# Designing a minibinder against Helicobacter hepaticus ATP phosphoribosyltransferase

The binder covers a largely hydrophobic patch formed by a short helix and its flanking loops, with charged side chains on the neighbouring strands. This surface belongs to ATP phosphoribosyltransferase from Helicobacter hepaticus, the enzyme that begins histidine biosynthesis.

Target sequence: MIKVALPKGRIANESLALFERLYGSKFVFDDRKLILEHQGFIFMLVRSQDVPTYVIHQAVDIGIVGLDVIEEQQANVVKLLNLGIGKCKVVVGSELGKSIDYQKPQLKIATKMPHITRKYFSNKAISIEALKLYGSIELAPLVGLSDAIVDIVETGVTMKQNNLKIDEVIMESSAYLIANKNSFYEKKELILALYERLKSTLDSK

Starting binder: SRYDGLSKKARVKQILIDMIGATHDIKMDHQEAVAKDPDSQEAKALKAAYNQLLEAALQYHRAN

Computed backbone of the complex, before any changes:
């Protein structure tokens, strides 16, 4: 029995589709239920940002979560496999028709990912003030709270609708299969068997 | 109060942060109302509240 944390939304749906391909049967949560037991797995739907916490504390054995979440939290987990699902980019964005003034003594950046943001600009020797916001990041430049943003984009439509442009791509992100370090040792045969089946399926397209 | 003892510049910044936070929460409430019934008076009122608060934040920014 393997416990699996899945992040609510698109990545959970794409993950369950992969498991359906592996086992030839439906993986469907009952209406309003957050737990699914099927084919030797117990799936738990949690918030994306909580997946590493569930894995780190061995509330589950494995999880599926975006690379951006793993990197922002500096999560102490085993990264087993890039699943190639839930693809997005972490970008620097700014108001359309404006250029970012990198010569300012301190560039103001609104983001919900301050760790990734500070690391990126530190590597470029650019001094920043990171303003952490938990949502609606795209509004910060419009109300003068920041010179730029760092945010996740999938298609860029939301940014364009808010008169923002992509200035730089910090990283590309997709969902990874991750494991608790103790669970990986304790359930090594089961977890590696899953890894090999997933890898084979992903390689065959 | 969270504004007590702040410089005018810091107070303006904090007020804008708070307005963006409230705007975000109203957006989430609106999304929930739309999921239940996109034509409800609740969904319409929350959309109007979102637009009005956002416009107020823009005006406050322009004034400062």
């Amino acid at each position: 029995m393997i416990k699996v944390a899945l992040p609510k939304g698109r990545i959970a749906n794409e993950s369950l589709a992969l498991f359906e391909r592996l086992y030839g049967s439906k993986f469907v949560f009952d209406d309003r239920k957050l737990i699914l037991e099927h084919q030797g797995f117990i799936f738990m739907l949690v918030r994306s940002q909580d997946v590493p916490t569930y894995v780190i504390h061995q509330a589950v054995d494995i999880g599926i979560v975006g690379l951006d979440v793993i990197e922002e939290q500096q999560a102490n987990v085993v990264k087993l496999l890039n699943l190639g699902i839930g693809k997005c980019k972490v970008v620097v964005g700014s108001e359309l028709g404006k250029s970012i003034d990198y010569q300012k003594p301190q560039l103001k950046i609104a983001t919900k990912m301050p760790h990734i943001t500070r690391k990126y600009f530190s590597n470029k020797a650019i001094s920043i003030e990171a303003l952490k916001l938990y949502g609606s990041i795209e509004l910060a430049p419009l109300v003068g709270l920041s010179d730029a943003i760092v945010d996740i984009v999938e298609t860029g439509v939301t940014m364009k609708q808010n008169n923002l442009k992509i200035d730089e791509v910090i990283m590309e992100s997709s969902a990874y299969l991750i494991a608790n370090k103790n669970s990986f040792y304790e359930k090594k045969e089961l977890i590696l068997a899953l890894y090999e089946r997933l890898k084979s399926t992903l390689d065959s397209k | 109060s969270r504004y007590d003892g702040l410089s005018k510049k810091a107070r303006v910044k904090q007020i804008l942060i708070d307005m963006i936070g409230a705007t975000h929460d109203i957006k989430m409430d609106h999304q929930e109302a739309v999921a239940k019934d996109p034509d409800s008076q609740e969904a319409k009122a929350l959309k109007a509240a979102y637009n009005q608060l956002l416009e107020a934040a823009l005006q406050y920014h322009r004034a400062n």

The 64-residue binder meets the target with two helices. All structures and outcomes here are computed, not measured in a lab. Each mutant is made from the running best and compared with it.

1. K13E/H61K would impair recognition of the target. True? Prediction: Not true; recognition should improve. On the binder's first helix, K13 pairs with target E129. E13 instead forms a salt bridge with target K108 and rests against L145, although it sits near the like-charged E129. On the second helix, K61 keeps the histidine's contact with target V143 and G144 but loses its hydrogen bond to the V143 backbone. The new charge pairing may explain the gain, though neither edit is isolated. This becomes the running best.

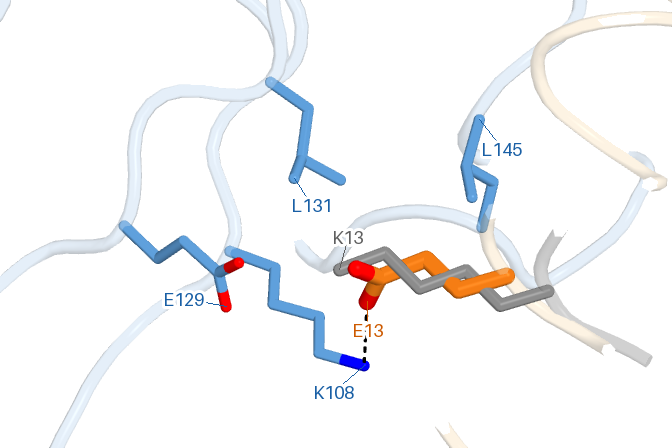
K13E beside target K108, E129, L131 and L145, with the old side chain gray, the new one orange and target residues blue. Only one of the repeated predictions is pictured each time, with dashes for its possible hydrogen bonds; some don't hold up in repeat predictions, and the text doesn't count them.

2. Can I order I20H/A57W without worrying about losing binding? Prediction: No, binding likely drops sharply. Binder I20 nestles among target L133, L139, A140 and V143, while A57 on the second helix just grazes V143. The mutant cannot be placed reliably. A polar ring in a greasy site or a bulky tryptophan in a tight space could be responsible.

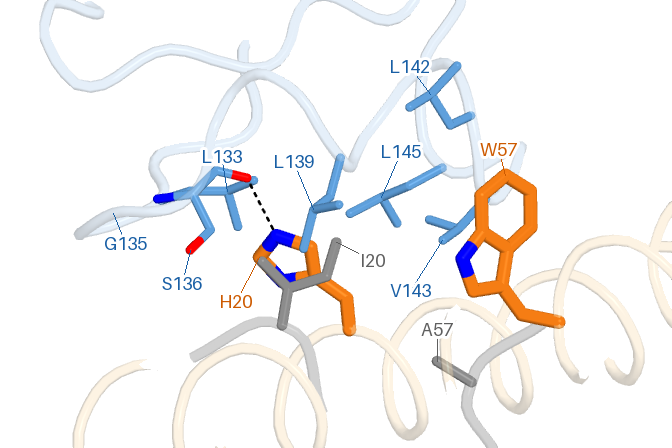
I20H/A57W with target residues including L133, L139, L142 and V143.

3. Is binding diminished in the E13K/A45E mutant? Prediction: Yes, it is expected to weaken. Binder position 13 trades its salt bridge with target K108 for one with E129, while position 45 has no lasting contact in either form. This suggests that K108 is the more useful partner.

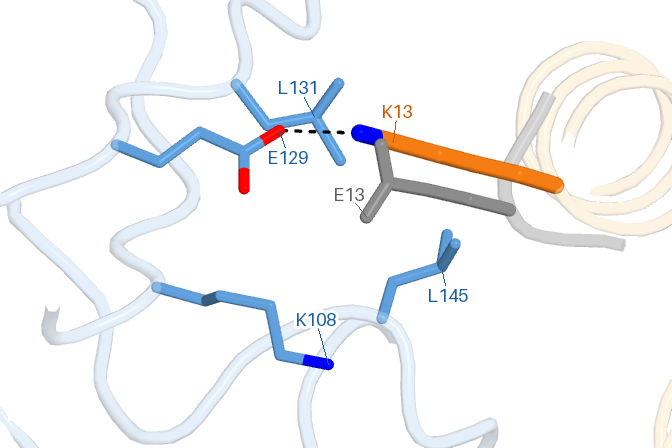
E13K with target K108, E129, L131 and L145.

4. Should E13K/H24D/K61N go into the affinity-maturation round? Prediction: No; it seems to undermine binding severely. The edits remove the acid that pairs with target K108, the histidine that hydrogen-bonds to S136, and the lysine lying against V143 and G144. No dependable complex emerges, and the blame cannot be divided.

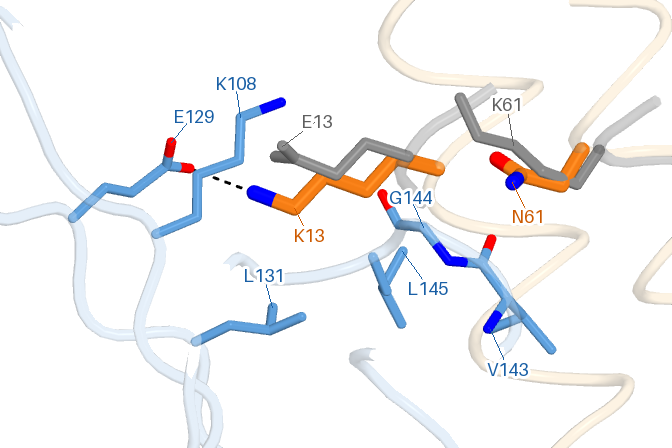
E13K and K61N with target residues including K108, E129, V143 and G144.

5. I20L/H24Y/L58Y would impair recognition. True? Prediction: True, recognition should suffer. Binder L20 keeps most of the isoleucine's hydrophobic neighbours but loses target L133. Y24 bonds to target S136 through its own backbone, giving up the histidine's side-chain hydrogen bonds, and Y58 only brushes target L142 and V143, where leucine sits snugly. New hydrogen bonds from binder L20 and T23 to S136 apparently do not compensate.

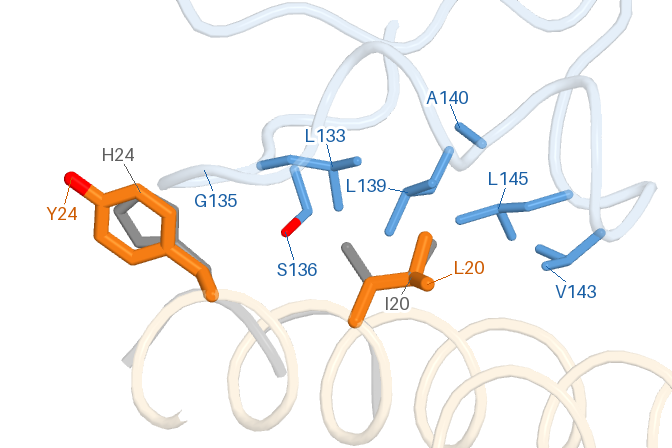
I20L and H24Y with target residues including L133, G135, S136 and L139.

6. Can I order E13M/L16M/H24Q without risking binding? Prediction: No, a large loss is likely. Methionine cannot reproduce the salt bridge from binder E13 to target K108, and glutamine may not match the geometry of H24 at target S136. Binder L16 has only glancing contact beforehand. The mutant's placement is uncertain, so these remain inferences.

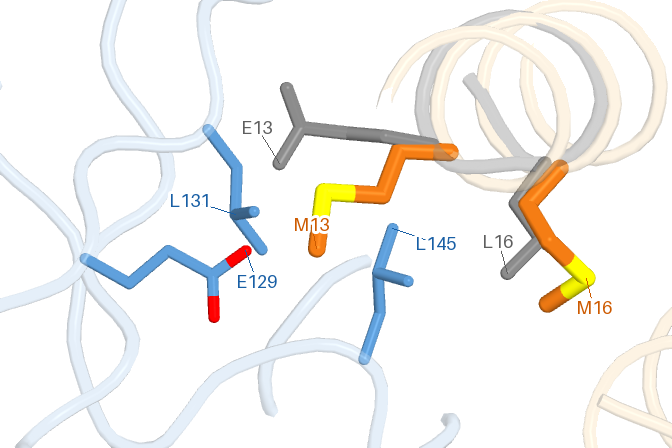
E13M and L16M near target E129, L131 and L145, with the old binder laid onto the new pose.

7. Is binding diminished in the I20W/H24Y mutant? Prediction: Yes, greatly, with no credible modelled arrangement. Mutant 5 also carries H24Y and still docks, which hints that tryptophan is too large for the space binder I20 fills between target L133 and V143.

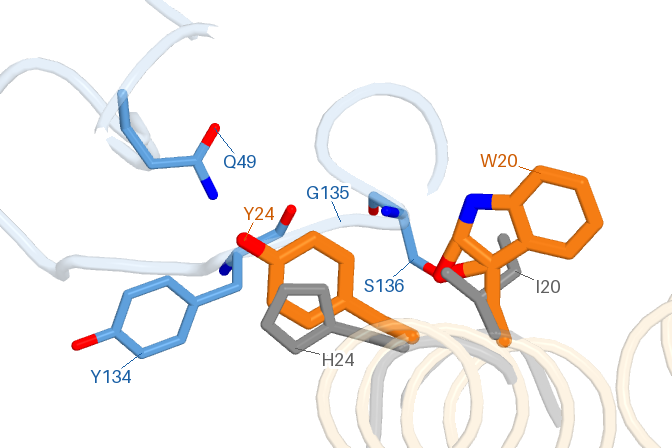
I20W/H24Y near target Q49, Y134, G135 and S136, with the old binder overlaid on the new pose.

8. Should K9E/M28E/K61H go into affinity maturation? Prediction: No; it seems to weaken binding. Binder K9 sits near the like-charged target K108, and E9 removes that repulsion without finding a partner here. Position 28 stays out of contact, and H61 regains its hydrogen bond to the target V143 backbone. Elsewhere, binder I20 loses target L133 and A140, and H24 loses its bond to the S136 backbone. That loosening may outweigh the local gains.

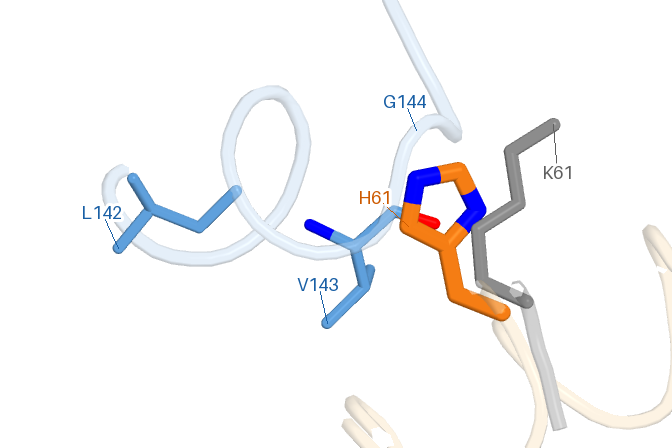
K61H with target L142, V143 and G144.

9. L16W/K27S/K61Y would impair recognition. True? Prediction: True, and severely. Serine cannot maintain the salt bridge from binder K27 to target E138, and the large rings may crowd the target stretch from V143 to L145. Without a trustworthy structure, these explanations cannot be separated.

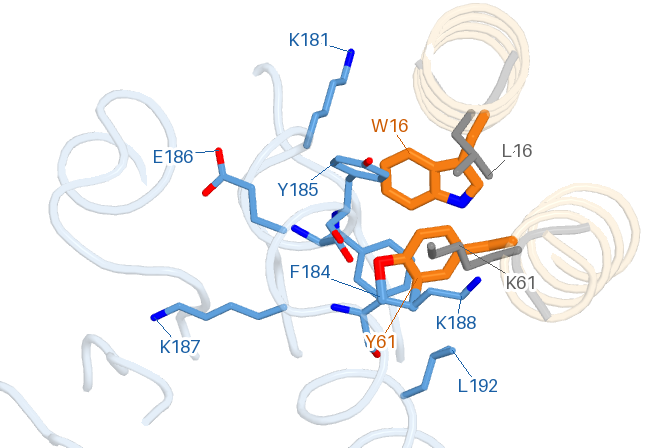
K61Y and L16W with target residues including K181, F184 and Y185, the old binder laid onto the new pose.

10. Can I order I20Y/H24L and expect to keep binding? Prediction: No, binding likely falls steeply, and the binder's position becomes uncertain. Tyrosine brings bulk and a hydroxyl to the hydrophobic site of binder I20, while the leucine side chain cannot hydrogen-bond to target S136. Either could be damaging.

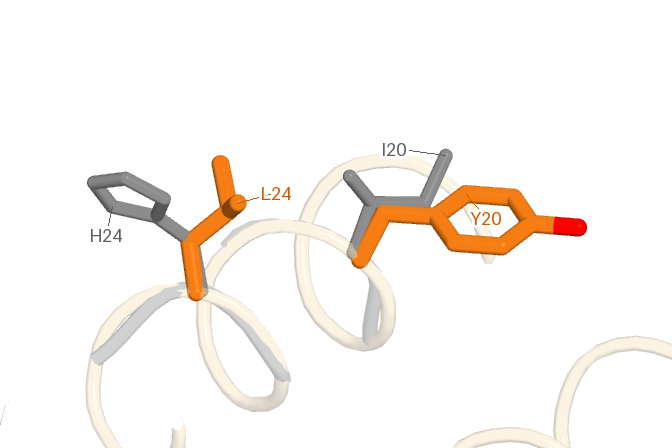
I20Y/H24L with the old binder overlaid on the new pose and no target residue close enough to draw.

11. Is binding diminished in the I17Y/T23I/K61A mutant? Prediction: No, it should be about the same. Binder Y17 retains target L133 and L145 and adds contact with K132, including a hydrogen bond to its backbone. I23 touches target L139 as threonine does. However, A61 loses target G144, and binder I20 slips off V143. Gains and losses may cancel, and these edits are not kept.

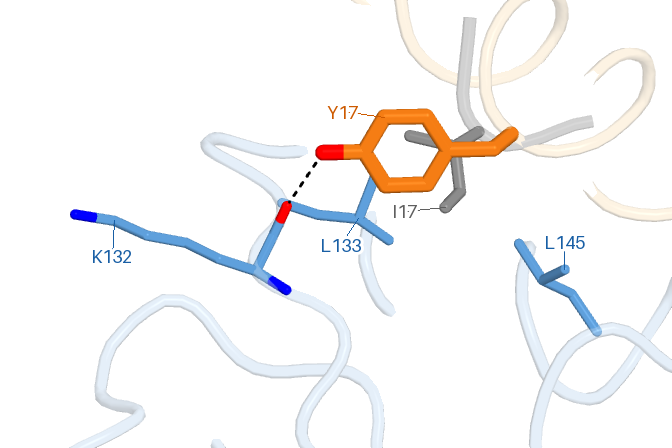
I17Y with target K132, L133 and L145.

12. Should I17F/H24I go into affinity maturation? Prediction: No; it seems to undermine binding badly, leaving no convincing complex. Mutant 11 accommodates a ring at binder position 17, so suspicion falls on H24I, whose nonpolar side chain cannot hydrogen-bond to target S136.

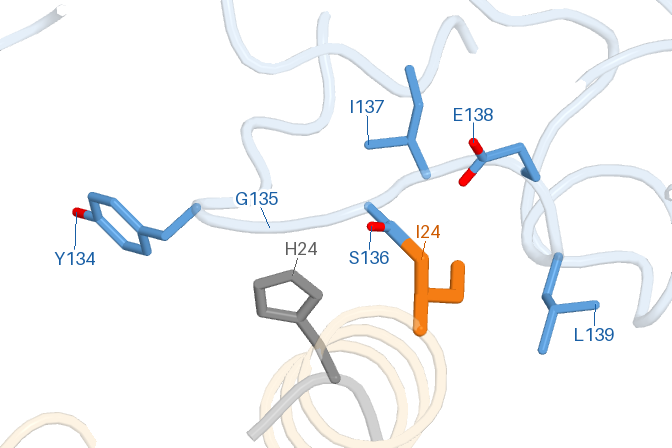
H24I beside the target stretch from Y134 to L139.

13. K9E/Q31E/V34A would impair recognition. True? Prediction: Not true; recognition should improve. Binder E9 turns repulsion from target K108 into a salt bridge, and I20 gains target L145. Positions 31 and 34 make no regular contact before or after. The bridge is a plausible cause, but K9E does not form it in mutant 8, so the accompanying edits appear to matter. This becomes the running best.

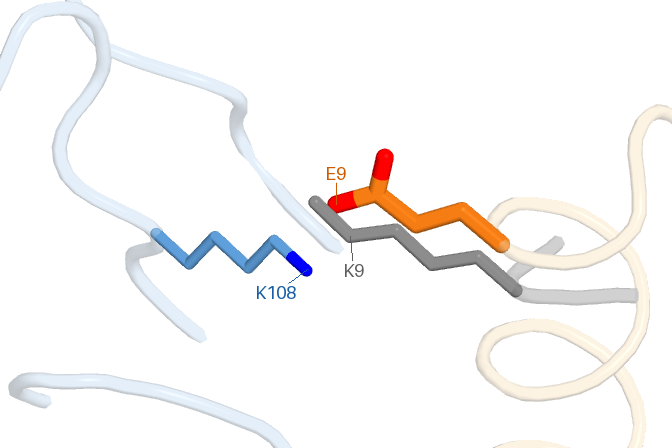
K9E with target K108.

14. Can I order E13K alone without worrying about losing binding? Prediction: No, binding likely drops sharply. Binder K13 pairs with target E129 but brings positive charge close to K108, and the salt bridges to K108 from both E13 and E9 disappear. This single edit isolates position 13, and the knock-on loss at E9 may explain why the cost exceeds that in mutant 3.

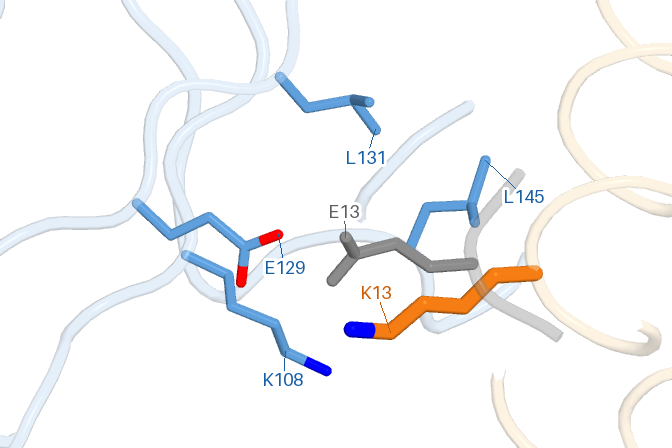
E13K among target K108, E129, L131 and L145.

15. Is binding diminished in the E13K/G21A mutant? Prediction: Yes, heavily, and no reliable docking is found. Binder G21 hydrogen-bonds through its backbone to target Y134, an approach that a methyl group might obstruct. E13K is already very costly alone, so the effect of alanine remains unclear.

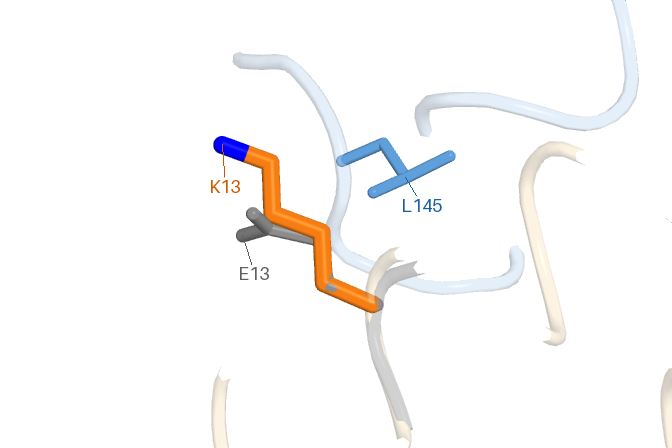
E13K near target L145, with the old binder laid onto the new pose.

16. Should T23L/N51D go into affinity maturation? Prediction: Yes; it seems to boost binding. Binder position 23 lies against target L139 before and after, and leucine may suit that nonpolar neighbour better than threonine. Position 51 stays off the interface, while binder I20 loses target L145 and L54 loses L139. The contacts do not clearly explain the gain, and neither edit can take sole credit. This becomes the running best.

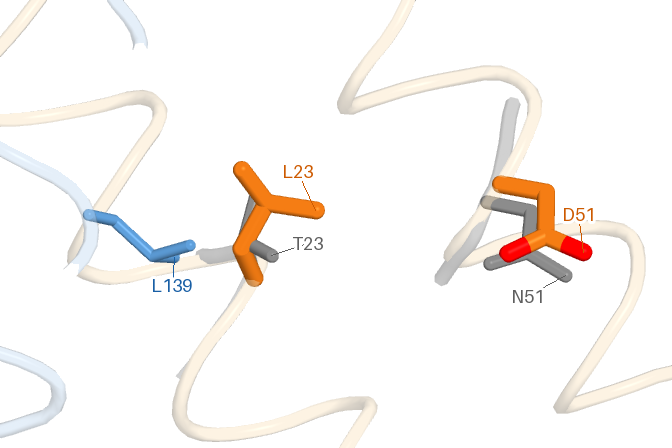
T23L/N51D with target L139.

17. Q52R would impair recognition. True? Prediction: Not true; recognition should stay steady. Neither side chain at this second-helix position engages the target consistently, and binder L16 loses contact with target L145 at no evident cost. The edit is not carried forward.

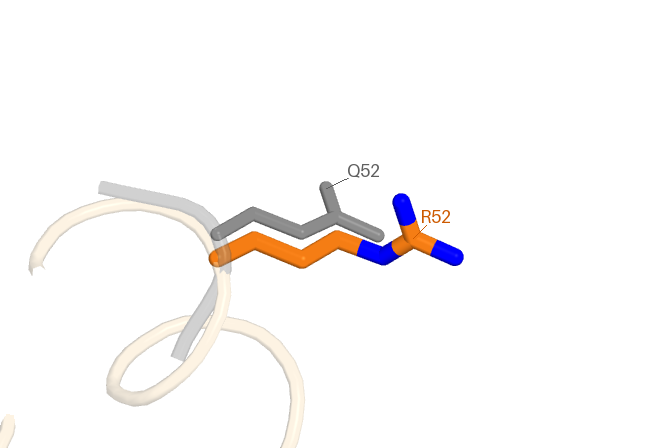
Q52R, with no target residue near enough to draw.

18. Can I order Y50W without risking binding? Prediction: Yes, binding should improve slightly. On the binder's second helix, Y50 only skims target L139, whereas W50 settles against it. The larger ring probably covers more of this hydrophobic side chain. The edit is kept.

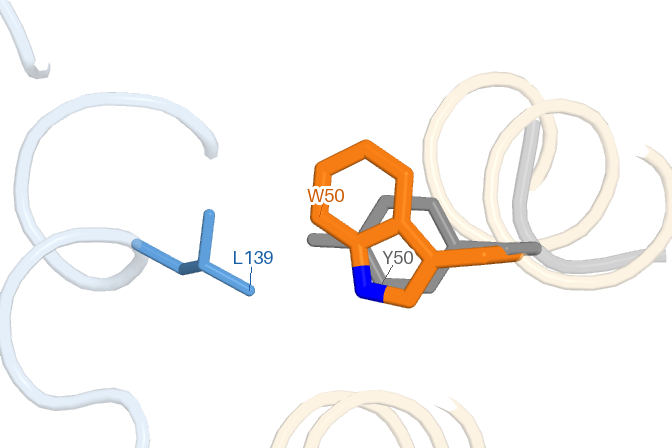
Y50W with target L139.

The overall best is mutant 18, which carries K9E/K13E/T23L/Q31E/V34A/Y50W/N51D/H61K. It is predicted to bind far better than the starting design, with a confidently modelled interface.

Final binder: SRYDGLSKEARVEQILIDMIGALHDIKMDHEEAAAKDPDSQEAKALKAAWDQLLEAALQYKRAN

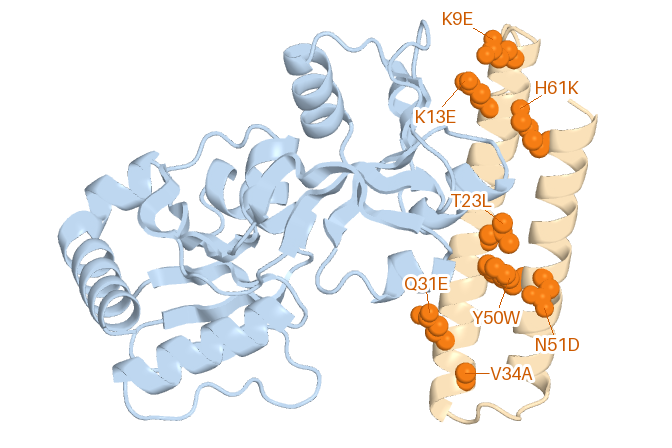
The final complex, with the target pale blue, the binder pale orange and side chains that differ from the start as orange spheres.

At the centre of this interface, the predictions favor a compact hydrophobic side chain, binder I20, among target L133, L139, A140 and V143. Beside it they favor H24, which hydrogen-bonds to the side chain and backbone of target S136. Every mutant that replaces either residue fares worse, although none changes it alone.

Around the centre, they favor nonpolar cover: binder L23 and W50 on target L139, L16 and I17 on L145, L54 on L142, and L58 on V143. At the edge, they favor acids at binder positions 9 and 13 facing target K108, with the firmest evidence for E13. The final model also pairs binder K27 with target E138, G21 and D25 with Y134, and K61 with G144, though their individual value is untested.

The predictions argue against lysine at binder position 13, aromatic or polar rings at position 20, and giving up the hydrogen bonds of H24. They favor extra bulk where it closes a gap beside the core, as W50 appears to do.